# A helical minibinder against an Alicyclobacillus metal-dependent transcriptional regulator

Target sequence: MPFSPTQEDYLEAIWDLTMRHGYVRVKDVATTLEINSSAVSKMIEKLHKDGIVERRRYMGFRMTPDGYQRGQKLHERRTVIKAFLERMELDSSDTVHQTVEGVEHYVSDEVLNNMRHFLDFIQLHPQWWEQYRNWRKFDNVQNEDVQNDESFNP

Starting binder, 66 residues: MKLTKEEIIKRLEKQLETVFELQELFSEERFEKLEGEEREIYKEAFKALYLASINYEILIQQVKKS

The predicted pose of the binder on its target:
């Protein structure tokens, strides 16, 4: 059964916390997603009924094997999208983060595969990548110089 | 000598039981009291045991399906 965008946000937070600690607590999910613990508890109960998480006697709750595999898949998708956007050399890491969160639920498998393929290509062809980067840098400087060049004196 | 499917599952389940027993030695209270490198070692150990448990569980599922 596919997850909603909201459920994907929960699963991604749970996966990140699992990779950090090996366990997950309601309060940590609430902090990560910036929502109240009551809403988190309700979603955790649903994920428990769906076999995605289960309660431990100690150390919060854990992802089940199904939850882990589905979370890993979502994490891998996010990683590809982030890496692709980082190659755009955006003005700030906040822009990359916000863009990933804005689009990650809507990137099709086809688009993701093409992103991955592009990343593989530039990894194998660093000279091509540097030529593209230099071209992009020149184009940006050219546009900025034209806009600000009214004061230029020869 | 080759192991039967059932014998493989039993051996994997025994290892999984051991991993779960080791995880029960860990507590949030002790983790919160640790600092620096000791805290990192404690955290990494628990996390490694969690990952081991997941891997055994997935392998058991795969063997049962085969």
């Amino acid at each position: 059964m596919p997850f909603s965008p909201t459920q994907e946000d929960y699963l991604e937070a749970i996966w990140d916390l699992t990779m950090r600690h090996g366990y997950v607590r309601v309060k940590d999910v609430a902090t990560t997603l910036e929502i109240n613990s009551s809403a988190v508890s309700k979603m955790i109960e649903k994920l428990h009924k769906d076999g995605i998480v289960e309660r431990r006697r100690y150390m919060g709750f854990r992802m089940t094997p199904d939850g882990y595999q589905r979370g890993q898949k979502l994490h891998e998708r996010r990683t590809v999208i982030k890496a692709f956007l980082e190659r755009m050399e955006l003005d700030s890491s906040d822009t990359v983060h916000q863009t990933v969160e804005g689009v990650e639920h809507y990137v099709s498998d086809e688009v993701l595969n093409n992103m991955r393929h592009f990343l593989d290509f530039i990894q194998l062809h660093p000279q091509w990548w540097e030529q593209y980067r230099n071209w992009r840098k020149f184009d940006n400087v050219q546009n900025e110089d034209v806009q600000n060049d009214e004061s230029f004196n020869p | 000598m080759k192991l039967t499917k059932e014998e493989i599952i039993k051996r994997l389940e025994k290892q999984l039981e051991t991993v779960f027993e080791l995880q029960e030695l860990f507590s949030e209270e002790r983790f919160e009291k640790l600092e620096g490198e000791e805290r990192e070692i404690y955290k990494e150990a628990f996390k490694a045991l969690y990952l081991a448990s997941i891997n055994y569980e997935i392998l058991i599922q795969q063997v049962k399906k085969s």

The site on the regulator combined a helical face (Thr18 to His21, Pro65, Tyr68, Gln69), strand residues Glu54, Arg62 and Met63, and loops bearing Tyr23, Arg25 and Arg56 to Gly60. The binder laid its third helix across it, from Phe46 to Ile58, while Glu28 of its second helix paired with target Arg25.

All structures and changes in binding described here were computed, not measured. Each variant was made from, and compared with, the best design so far, called the parent.

## The third helix and the chain end

Introducing p.Glu57Tyr gave a large decline in predicted binding. Binder Glu57 had formed a salt bridge with target Arg62 and rested against Pro65, despite lying near the like charge of Glu54. Losing that bridge may have mattered, but the tyrosine variant could not be placed reliably, so its contacts are unknown.

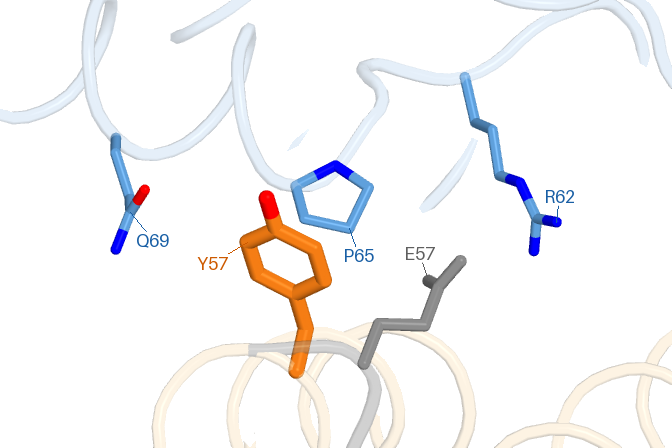
Position 57 in p.Glu57Tyr, with the old side chain gray, the new one orange, and target Arg62, Pro65 and Gln69 blue. Here and below, any dashes link polar atoms that lie close in one sampled model; the discussion ignores those that don't recur across predictions.

What p.Tyr50Phe/p.Ile54Val did to modelled binding was reduce it. Without the hydroxyl, binder residue 50 lost its hydrogen bond to the backbone of target Met63, as well as its contact with Gly22. The shorter Val54 kept target Pro65 and Tyr68 but no longer reached Thr64. Either loss could have been responsible.

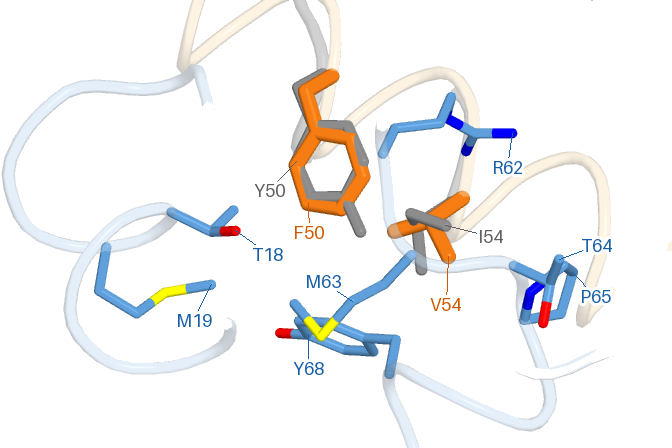
The p.Tyr50Phe/p.Ile54Val sites with target Thr18, Met63, Thr64, Pro65 and Tyr68.

On assessment, p.Ser66Gln seemed neutral for predicted binding. Neither side chain at the binder's last position made lasting contact with the target.

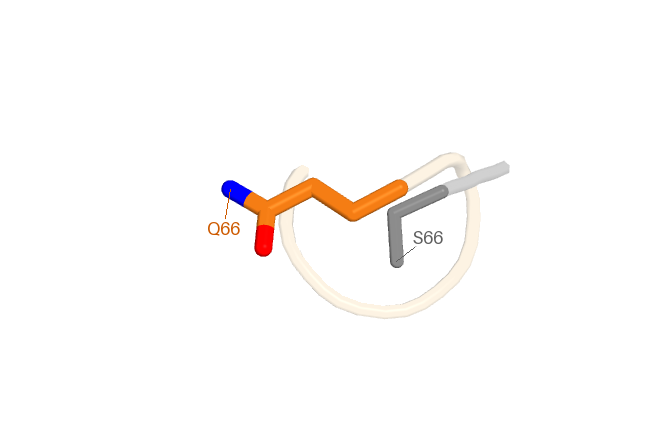
The p.Ser66Gln site, with no target residue close enough to draw.

## Around the arginines and the aromatic rim

With p.Gln23Glu came an improvement in predicted binding. Gln23, in the binder's first helix, had only grazed target Arg56, whereas glutamate formed a salt bridge with it, plausibly by adding a complementary charge at the same reach. Binder Phe20 also met target Arg62, and binder Glu28 gained hydrogen bonds to the backbone of Tyr58 and Gly60, although binder Lys47 left Gly22. This variant became the parent.

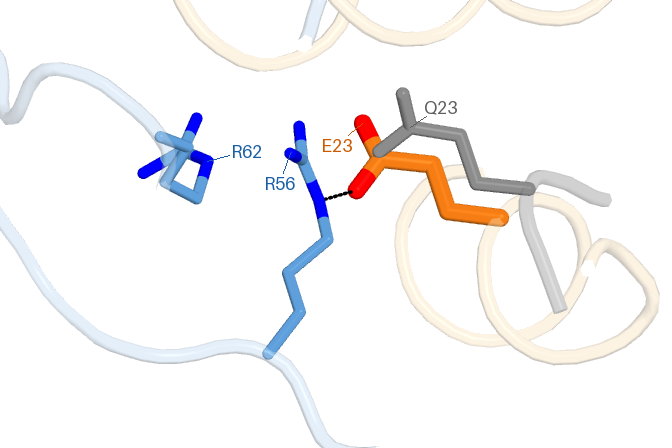
The p.Gln23Glu substitution with target Arg56 and Arg62.

What p.Ala48Gln did to computed binding was essentially nothing. Binder position 48 stayed clear of the target, and the return of neighbouring Lys47 to target Gly22 brought no evident benefit.

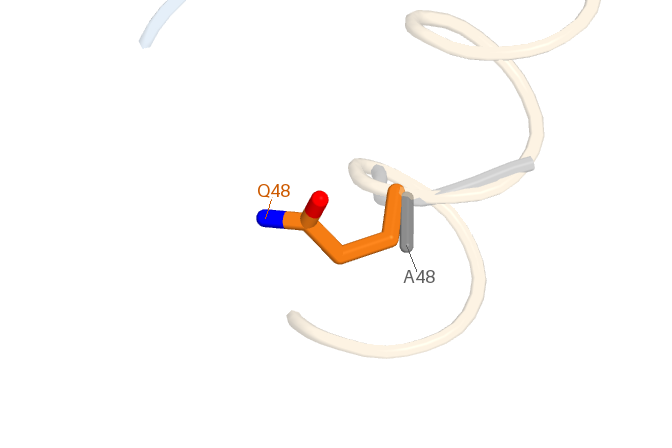
The p.Ala48Gln site, with no target residue within drawing range.

The p.Phe31Leu/p.Leu51Phe variant appeared to help predicted binding. In the binder's second helix, Leu31 settled against target Tyr23, which phenylalanine had only brushed. In the third, Phe51 turned glancing contacts with target Met19 and Tyr68 into fuller ones, while binder Tyr50 lost touch with Tyr68. Better nonpolar fit was a likely reason, though neither substitution was tested alone. Both were carried forward in the new parent.

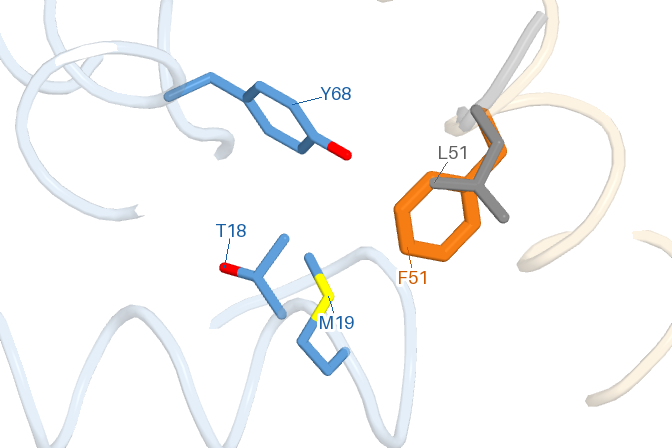
The p.Leu51Phe substitution with target Thr18, Met19 and Tyr68.

Introducing p.Glu57Leu produced a steep fall in predicted binding. Leucine preserved the contact with target Pro65 but could not pair with Arg62, and a new bridge from binder Glu23 to that arginine did not make up the difference. Together with the tyrosine result, this suggested that position 57 needed its negative charge.

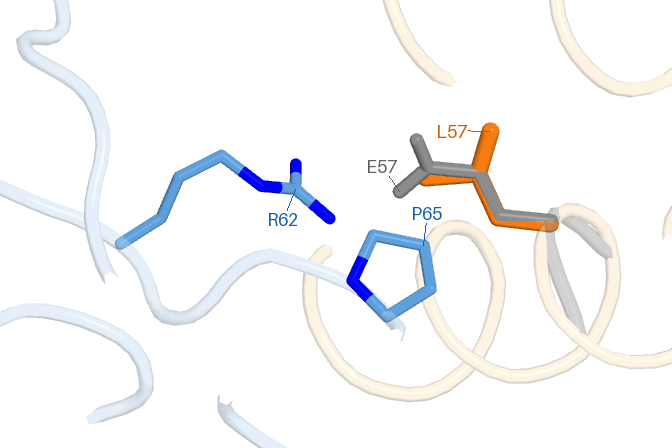
The p.Glu57Leu substitution with target Arg62 and Pro65.

## The target loops and the binder's periphery

The effect of p.Phe20Tyr/p.Ser27Phe on modelled binding was to reduce it greatly. Binder residue 20 shifted from target Arg62 to Arg56, and Phe27 added Met59 to the Tyr58 contact that serine had made. Meanwhile binder Phe26 lost target Met59, Glu28 lost its hydrogen bond to Gly60, and Leu31 lost Tyr23. The bulky ring at 27 may have displaced its neighbours, but its effect could not be separated from that of Tyr20.

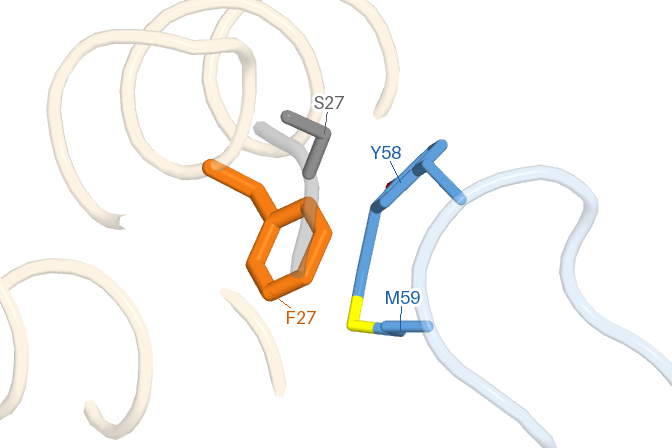
The p.Ser27Phe substitution with target Tyr58 and Met59.

By prediction, p.Lys43Gln seemed to leave binding unchanged. Glutamine formed a hydrogen bond with target Tyr23 where lysine had no lasting partner, while binder Phe26 slipped off target Met59. A hydrogen bond at an interface edge often gains little, because it replaces one with water.

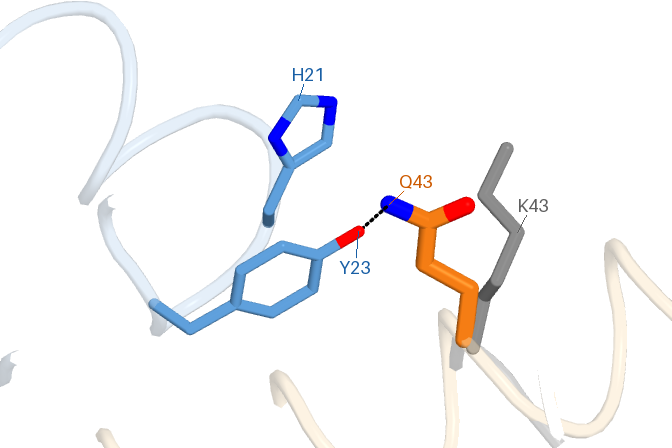
The p.Lys43Gln substitution with target His21 and Tyr23.

Introducing p.Lys43Gln/p.Gln62Lys brought no real shift in predicted binding. The hydrogen bond to target Tyr23 reappeared, and binder residue 62 stayed off the target in either form. The parent therefore kept Lys43 and Gln62.

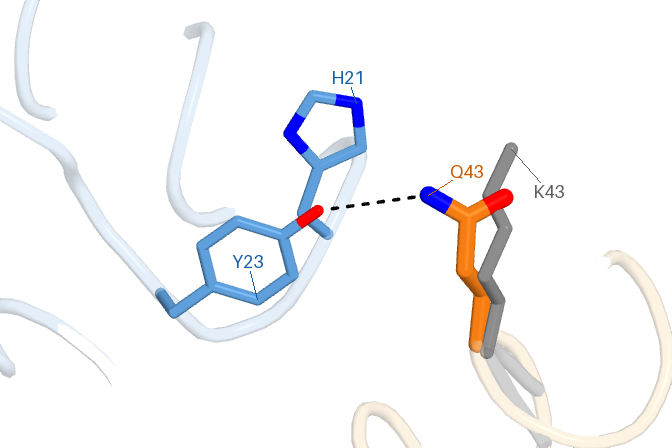
The p.Lys43Gln substitution of the double variant, with target His21 and Tyr23.

What p.Ile8Lys did to computed binding was next to nothing. This position in the binder's first helix lay away from the site, and the accompanying loss of contact between binder Ile58 and target Pro65 had no apparent cost.

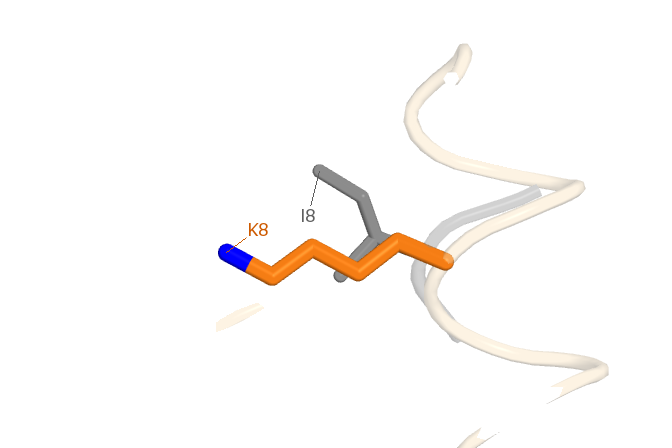
The p.Ile8Lys site, with no target residue near enough to show.

The p.Glu24Lys/p.Glu32Lys variant seemed to hurt predicted binding. Binder Glu24 had skimmed target Arg57 and Tyr58, and Glu32 had formed a salt bridge with Arg25. Neither lysine engaged the target, and binder Leu31 lost target Tyr23. Reversing charges beside arginine-rich loops probably replaced attraction with repulsion, though the share of each substitution was unresolved.

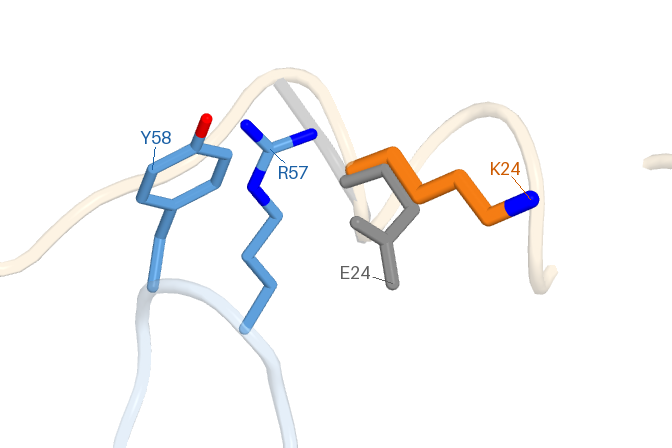
The p.Glu24Lys substitution with target Arg57 and Tyr58.

With p.Gln15Arg there was no appreciable shift in predicted binding. Neither residue at this first-helix position engaged the target, so the added charge was presumably too remote to matter.

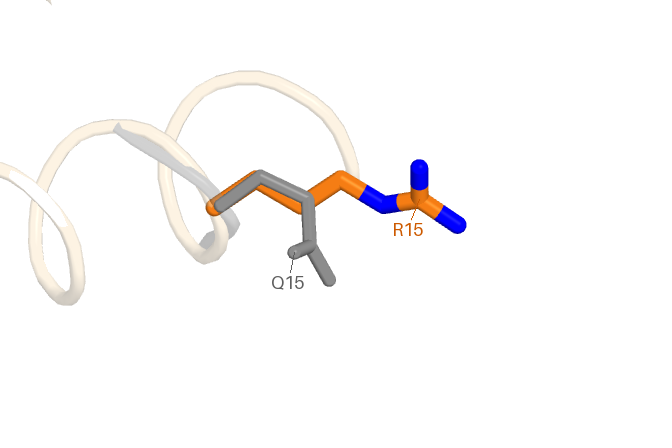
The p.Gln15Arg site, with no target residue close enough to draw.

## In and beside the contact face

What p.Asn55Ser did to modelled binding was reduce it sharply. Asn55, in the binder's third helix, had made no lasting target contact, yet the variant adopted a different pose, with Ser55 against target Phe84, outside the original site. Asparagine may have supported the binder's own structure, but the contacts did not establish this.

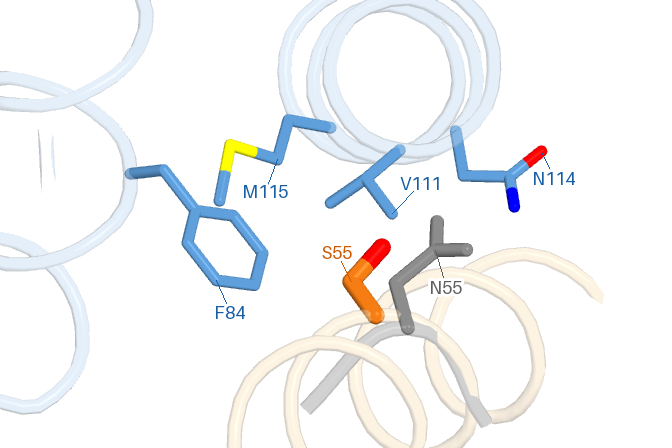
The p.Asn55Ser substitution, with the old binder laid onto the new pose, near target Phe84, Val111, Asn114 and Met115.

The p.Leu22Met variant appeared to weaken predicted binding. Binder residue 22 did not engage the target before or after, so the interface contacts offered no explanation.

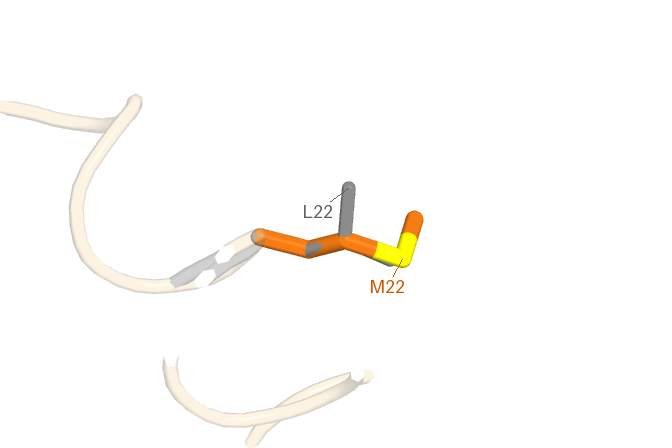
The p.Leu22Met site, with no target residue within drawing range.

Introducing p.Glu23Asp/p.Ser27Met led to a large drop in predicted binding. Asp23 still bridged to target Arg56 and Met27 still touched Tyr58, but binder Phe20, Phe26 and Glu28 lost their packing with target Arg62, Met59 and Arg25, respectively. The shorter acid or the larger loop residue may have shifted the surrounding chain. Both enlargements at 27 coincided with Phe26 leaving Met59, although neither was tested alone.

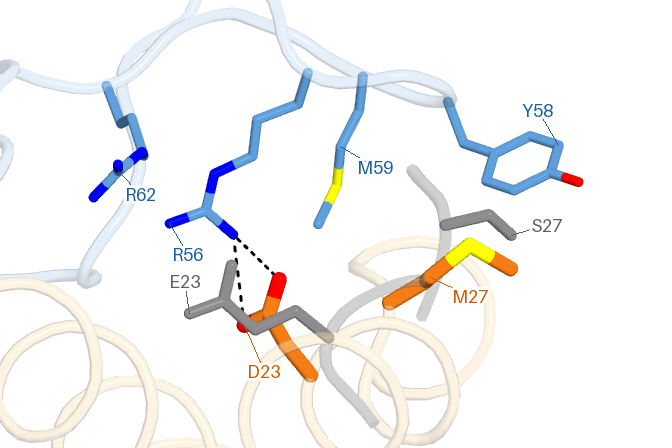
The p.Glu23Asp/p.Ser27Met sites with target Arg56, Tyr58, Met59 and Arg62.

What p.Ser53Arg/p.Gln61Arg did to computed binding was lower it greatly. Binder Ser53 had hydrogen-bonded to target Arg62, whereas Arg53 bridged to Glu54 and set a positive charge next to Arg62. Binder residue 61 exchanged packing against target Pro65 for a hydrogen bond to Gln69. Binder Phe20 and Phe26 lost their contacts, and Glu28 its backbone bond to target Tyr58. Repulsion and crowding at Arg62 were plausible causes, but Arg61 may have contributed.

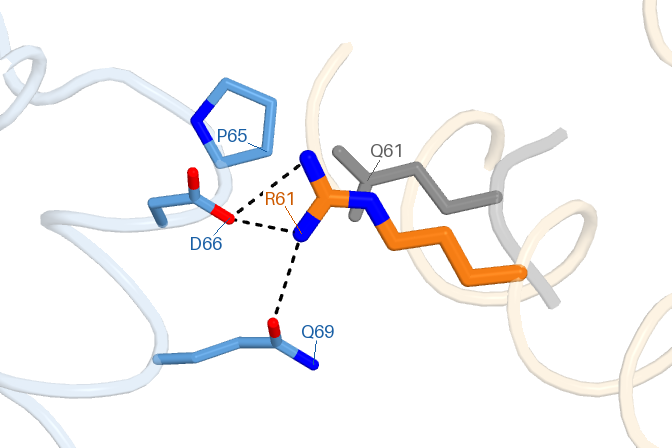
The p.Gln61Arg substitution with target Pro65, Asp66 and Gln69.

## The resulting interface

The best design carried p.Gln23Glu/p.Phe31Leu/p.Leu51Phe. Its predicted binding was far better than that of the starting binder, and its interface was modelled with confidence.

Final sequence: MKLTKEEIIKRLEKQLETVFELEELFSEERLEKLEGEEREIYKEAFKALYFASINYEILIQQVKKS

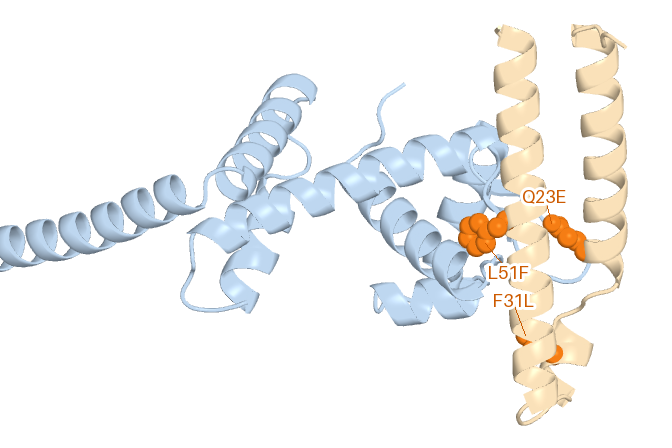
The final complex, with the target pale blue, the binder pale orange, and side chains that differ from the start as orange spheres.

The predictions favored acidic binder residues facing the target's arginines: Glu57 at Arg62, Glu23 at Arg56, and Glu28 and Glu32 at Arg25. Between these pairs they favored a well-fitted nonpolar surface, with binder Phe46 against target Tyr23 and Met59, Leu31 against Tyr23, Phe51 against Met19 and Tyr68, and Ile54 and Ile58 over Pro65 and Tyr68. The preferred designs also kept the Tyr50 hydroxyl for the backbone of target Met63, and small serines at binder positions 27 and 53, although this evidence came from paired substitutions.

The predictions disfavored removing the charge at binder position 57 and, less certainly, placing positive residues beside the target's arginines or bulk at position 27. They also favored retaining binder Leu22 and Asn55, despite their lack of direct contact. Binder positions 8, 15, 43, 48, 62 and 66 tolerated the substitutions tried but offered no predicted gain.